Researcher: The target is a DUF5333 domain-containing protein from an unclassified Shimia, possibly just one domain of it.

Target sequence: MKRLISAALLGSIVLAGGAGGASAKPSLREVEEIYEPLYWALVAFEIADACDSLEGRKLKGATDGWALVRKARSLGYSNEEIRAFLDSDEEKARMRARGDAYFKHKGASHENPETFCALGRAEMERNSQIGVYLRAK

Starting nanobody, numbered sequentially along the chain: QVQLVESGGGLVQAGGSLRLSCAASGITDDIIFMGWYRQAPGKERELVAGIDTFRPKIYYADSVKGRFTISRDNAKNTVYLQMNSLKPEDTAVYYCAAVLGTSTDPFYWGQGTQVTVSS

Modeller: All structures here are computed, and every effect comes from scoring a predicted interface rather than from a measurement.

Researcher: What does Ser103Pro do in the binder's CDR3? The serine makes a backbone hydrogen bond to target Arg70.

Modeller: It is predicted to be harmless, but no improvement. Proline only grazes target Arg70 and Ser74, and the hydrogen bond disappears, which suggests that bond matters little. The starting design remains the running best.

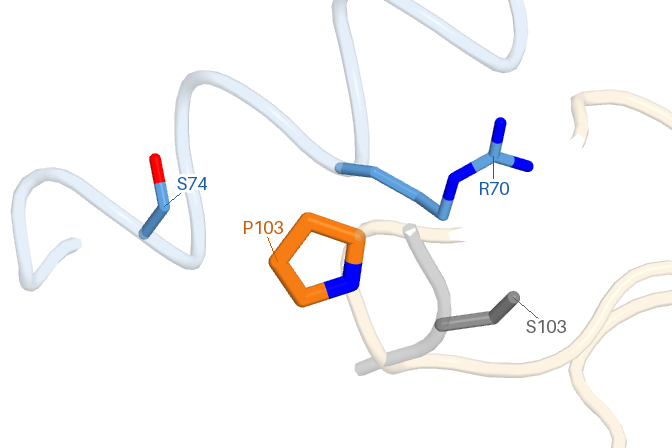
Ser103Pro near target Arg70 and Ser74, with the old side chain gray, the new one orange and target residues blue. These views use one predicted model apiece and draw its polar contacts as dashes; the text goes by what most predictions agree on, which may be fewer bonds.

Researcher: What about Thr102Tyr, next door? That threonine has no lasting contact with the target.

Modeller: Predicted binding is essentially unchanged. The tyrosine lies against target Arg73 and hydrogen-bonds to it, but a new contact need not bring a net gain. Thr102 stays.

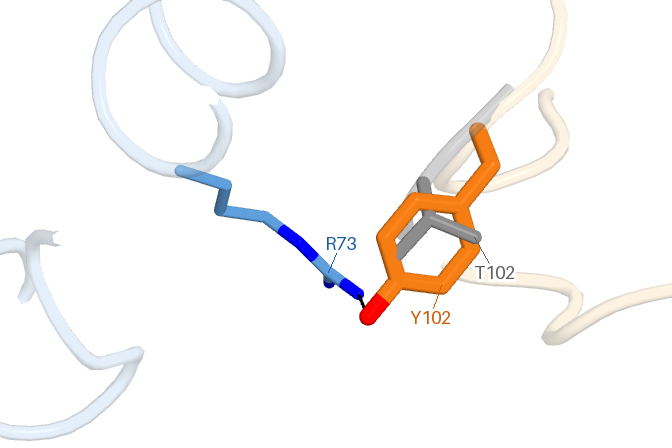
Thr102Tyr beside target Arg73.

Researcher: How does Ile32Gly + Gly101Asp + Asp105Trp fare? Ile32 in CDR1 rests against target Trp66, while Gly101 and Asp105 in CDR3 brush target Arg73 and Arg70, respectively.

Modeller: This mutant comes out far behind in the prediction and is dropped. It has no reliable placement on the target, so its contacts are unknown. Removing the side chain next to Trp66 could be costly, as could adding a bulky tryptophan, but the substitutions cannot be judged separately.

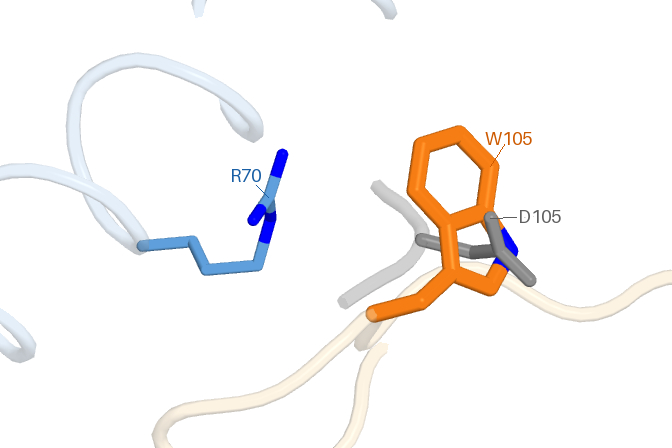
Asp105Trp near target Arg70, with the mutant laid onto the earlier design's pose.

Researcher: And Phe33Tyr + Gly50Thr + Phe107Asn? Phe33 in CDR1 touches target Trp66, Gly50 in CDR2 makes no regular contact, and Phe107 in CDR3 covers target Ala62, Thr63 and Trp66.

Modeller: The set is predicted to diminish binding sharply, leaving no dependable pose, and is discarded. A small polar asparagine probably covers that helical surface poorly compared with a phenyl ring, though either of the other substitutions may contribute.

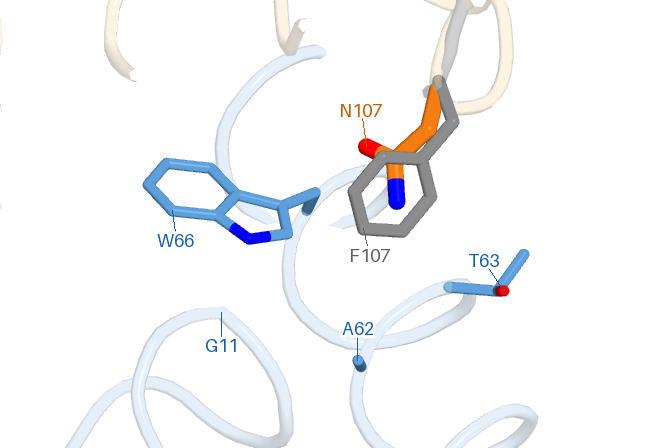
Phe107Asn with target Ala62, Thr63 and Trp66, superimposed on the earlier design's pose.

Researcher: What happens with Pro106Thr? This CDR3 proline sits against target Thr63.

Modeller: It is predicted to boost binding, and the mutant becomes the running best. Threonine keeps the Thr63 contact and adds a hydrogen bond to target Arg70. A small hydroxyl-bearing residue may suit this polar spot, or the loop may settle better without proline's rigid ring.

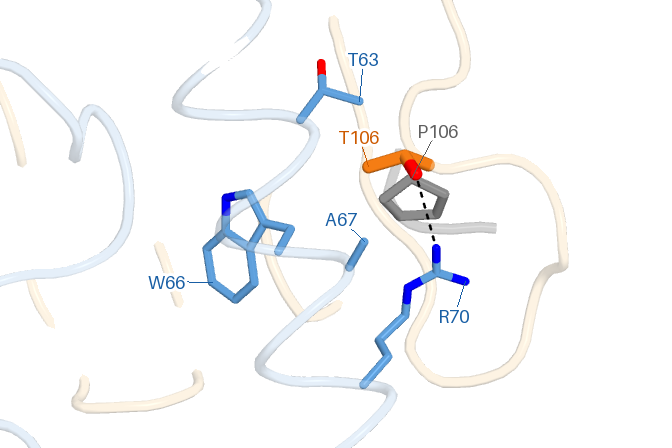
Pro106Thr among target Thr63, Trp66, Ala67 and Arg70.

Researcher: How about Arg55Trp + Gly101Asn? Arg55 in CDR2 touches target Val14 and Arg83 and hydrogen-bonds to the Val14 backbone. Gly101 now skims target Arg70.

Modeller: The pair comes out ahead in the prediction, and both are carried forward. Trp55 lies against target Arg83 and Leu86, while Asn101 meets target Arg73. Replacing a positive charge beside Arg83 with a broad ring that can also cover a leucine plausibly helps, although this mutant does not separate the two effects.

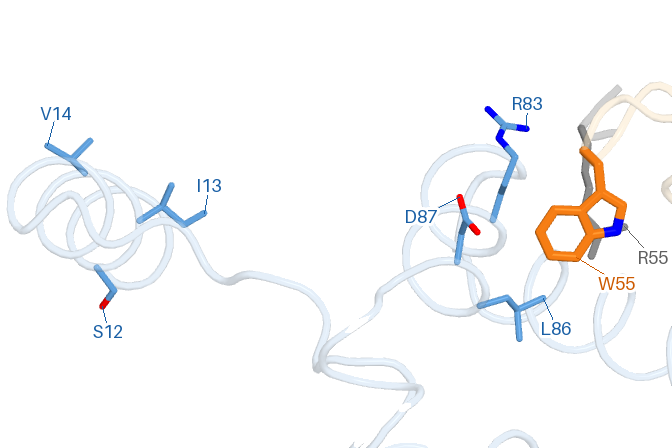
Arg55Trp with target Ser12, Ile13, Val14, Arg83, Leu86 and Asp87.

Researcher: What does Ile32Asp + Pro56Gly + Tyr59Arg do? Ile32 still leans on target Trp66, and neither CDR2 residue holds a consistent contact at this stage.

Modeller: Together they are predicted to be helpful, giving a new running best. Asp32 stays against Trp66 and forms a salt bridge with target Arg73. Gly56 remains out of steady contact, and Arg59 only brushes target Ser12. The charge pairing is the most visible explanation, but glycine could also relax CDR2, so the credit belongs to the set.

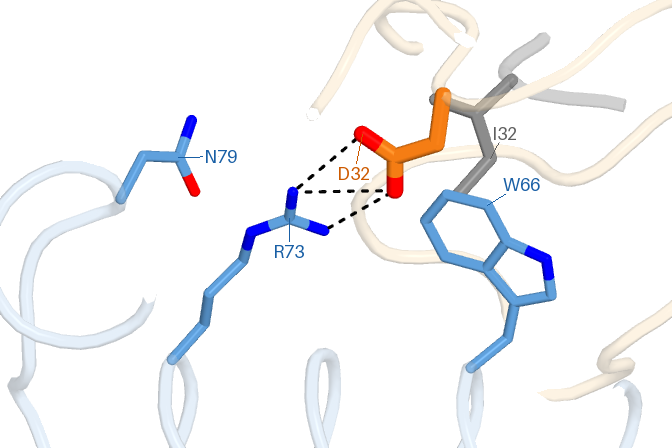
Ile32Asp beside target Trp66, Arg73 and Asn79.

Researcher: What about Asp32Leu + Phe54Ser? Asp32 has those Trp66 and Arg73 contacts. Phe54 in CDR2 nestles among target Trp66, Val69, Asn79, Ile82 and Arg83, with a backbone hydrogen bond to Arg83.

Modeller: The mutant falls far behind in the prediction, with no trustworthy pose, and is set aside. Leucine cannot make the salt bridge, and serine is too small and polar to fill the phenylalanine's largely hydrophobic niche. Since the earlier designs manage with isoleucine at 32, I suspect position 54 more, but that is an inference.

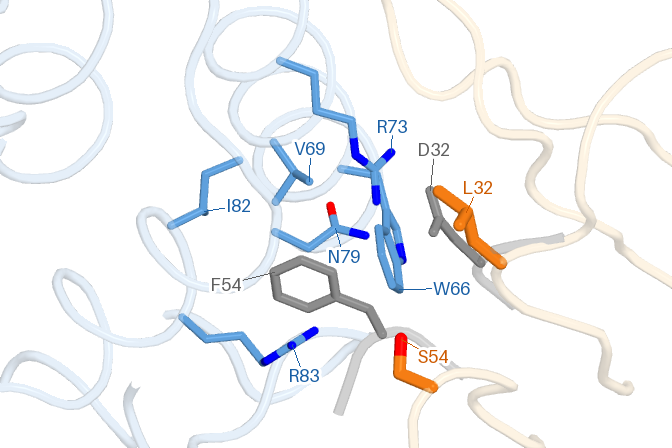
Phe54Ser and Asp32Leu near target Trp66, Val69, Arg73 and Ile82, laid onto the earlier design's pose.

Researcher: And Asp32Glu + Phe54Leu + Phe107Asp? Asp32 and Phe54 start with the same partners, and Phe107 now spans target Leu59, Ala62, Thr63 and Trp66.

Modeller: This combination is predicted to be very harmful and is not kept. No convincing complex emerges. Glutamate preserves the charge and leucine the hydrophobic character, whereas aspartate at 107 would put a charge against a mostly nonpolar patch. That makes it a likely culprit, though it is not isolated.

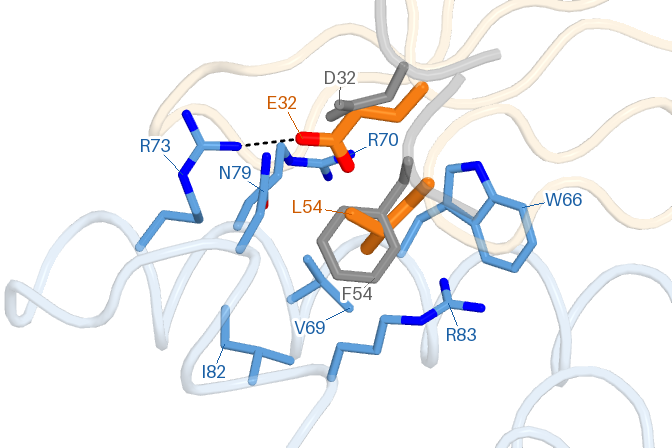
Phe54Leu and Asp32Glu with target Trp66, Val69, Arg73, Ile82 and Arg83.

Researcher: How does Asp52His + Ser103Leu + Phe107Val do? Asp52 in CDR2 touches target Trp66, Ser103 grazes target Arg70, and Phe107 covers the patch from target Leu59 to Trp66.

Modeller: Predicted binding drops steeply, the placement is uncertain, and the running best stands. Valine is hydrophobic but may be too short for that patch, and histidine could crowd Trp66. Each mutant that replaces Phe107 does very poorly, although always with other substitutions alongside.

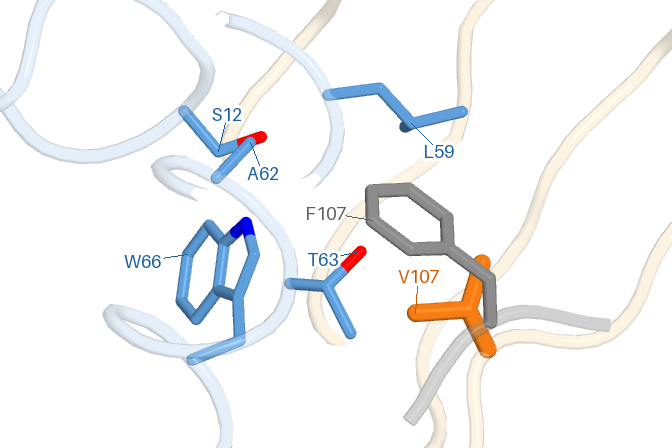
Phe107Val with target Leu59, Ala62, Thr63 and Trp66, superimposed on the earlier design's pose.

Researcher: What comes of Phe54Leu + Trp55Leu + Asp105Asn? Phe54 occupies its niche beside target Val69 and Ile82. Trp55 now reaches target Ile13, Ala16, Arg83, Leu86 and Asp87, and Asp105 lightly touches target Arg70.

Modeller: The mutant comes out about level in the prediction and is not adopted. Leu54 retains target Trp66, Val69, Asn79 and the backbone bond to Arg83, but loses Ile82. Leu55 keeps only Arg83 and Leu86, and Asn105 still just grazes Arg70. The contacts do not explain why this thinner packing carries no apparent cost.

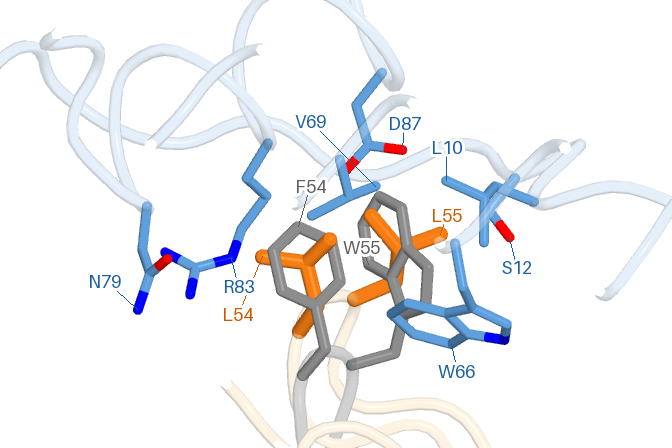
Phe54Leu and Trp55Leu near target Trp66, Val69, Asn79, Arg83 and Asp87.

Researcher: What about Trp55Val alone? The tryptophan stretches from the target's loop at Ile13 and Ala16 to its helix at Arg83, Leu86 and Asp87.

Modeller: It is predicted to diminish binding, so Trp55 stays. Valine touches only target Ser12 and Arg83. Its short, branched side chain probably cannot span the loop and helix as fully as the indole ring does.

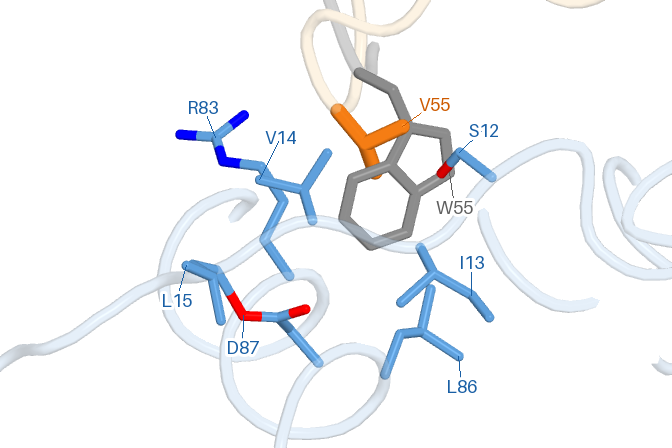
Trp55Val with target Ser12, Ile13, Arg83, Leu86 and Asp87.

Researcher: And Trp55Leu by itself, starting from those same tryptophan contacts?

Modeller: That comes out behind in the prediction and is not retained. Leucine holds target Arg83 and Leu86 but gives up Ile13, Ala16 and Asp87. Hydrophobicity alone seems insufficient, and breadth appears to help. The level result with Phe54Leu and Asp105Asn alongside suggests that the cost depends on context.

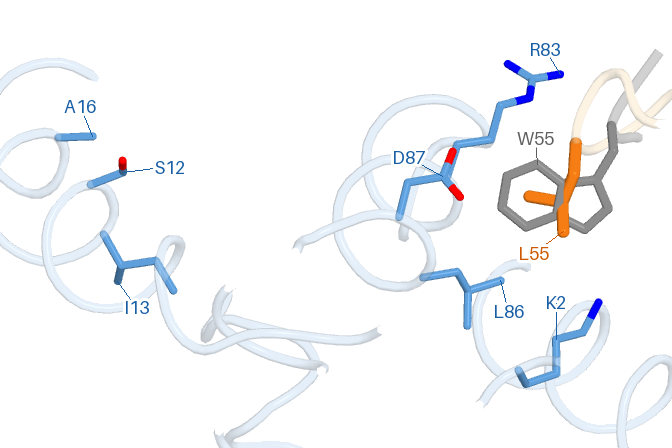
Trp55Leu with target Ile13, Ala16, Arg83, Leu86 and Asp87.

Researcher: What does Phe54Leu do on its own? The ring contacts target Trp66, Val69, Asn79, Ile82 and Arg83.

Modeller: The substitution is predicted to be harmful, so Phe54 remains. Leucine keeps Trp66, Asn79 and the backbone bond to Arg83, but loses packing against Val69, Ile82 and Arg83. Elsewhere, binder Trp55 gains a hydrogen bond to target Asp87, while binder Phe107 loses target Trp66 and binder Glu44 loses its salt bridge to target Arg57. Leucine probably underfills the niche. Why the two individually unfavorable leucines are tolerated together with Asp105Asn remains unclear.

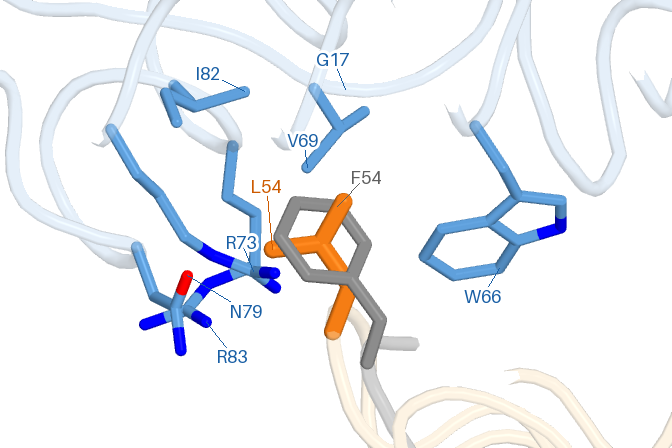
Phe54Leu among target Trp66, Val69, Asn79, Ile82 and Arg83.

Researcher: How about Thr106Ser? The threonine rests against target Thr63 and hydrogen-bonds to target Arg70.

Modeller: It is predicted to be harmless, with no gain, so Thr106 stays. Serine only brushes Arg70 and keeps neither interaction. The earlier benefit of Pro106Thr may therefore owe more to removing proline than to those particular contacts.

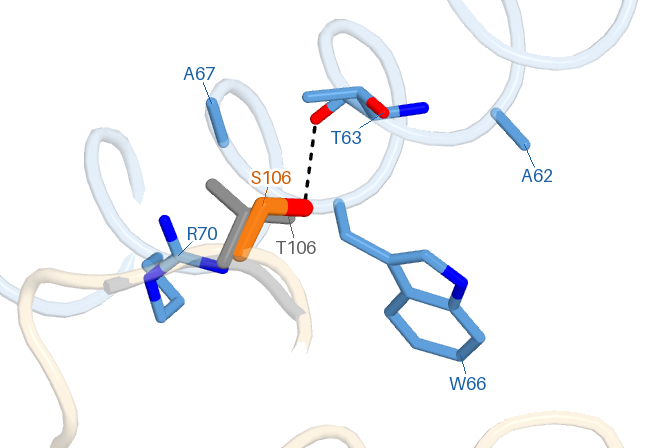
Thr106Ser near target Ala62, Thr63, Trp66, Ala67 and Arg70.

Researcher: Which design is best overall?

Modeller: The one carrying Ile32Asp + Arg55Trp + Pro56Gly + Tyr59Arg + Gly101Asn + Pro106Thr. It comes out far ahead of the start in the prediction, with a confidently modelled interface.

Final sequence: QVQLVESGGGLVQAGGSLRLSCAASGITDDIDFMGWYRQAPGKERELVAGIDTFWGKIRYADSVKGRFTISRDNAKNTVYLQMNSLKPEDTAVYYCAAVLNTSTDTFYWGQGTQVTVSS

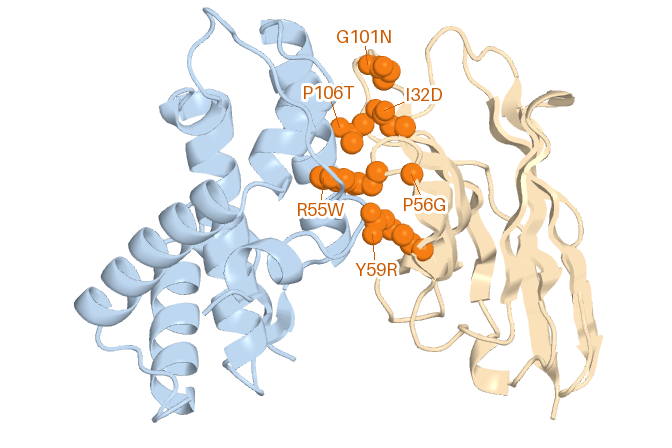
The whole final complex, with the target pale blue, the binder pale orange and side chains that differ from the start as orange spheres.

Researcher: What does this target want from a binder?

Modeller: The predictions favor broad, largely hydrophobic coverage of its helices. Target Trp66 is central, surrounded by binder Asp32, Phe33, Asp52, Phe54, Val99 and Phe107. The clearest preferences are phenylalanine at binder position 54, reaching target Val69 and Ile82, and tryptophan at 55, linking the target's loop to Arg83 and Leu86. Phenylalanine also looks preferable at 107, though it is never changed alone. Framework residues Tyr37, Arg45 and Trp109 cover target Leu59, but are not varied.

Around that core, the favored design meets the target's arginines with acidic or polar groups: Asp32 and Asn101 at Arg73, and Glu44 at Arg57 and Arg135. At binder position 106, threonine or serine suits the predictions better than proline, while the substitutions tried alone at 102 and 103 make little difference.

The predictions argue against shrinking the aromatic side chains at 54 and 55 and, less directly, against small or charged residues at 107. They also caution against assuming that an extra hydrogen bond improves a design, or that the effects of substitutions simply add up.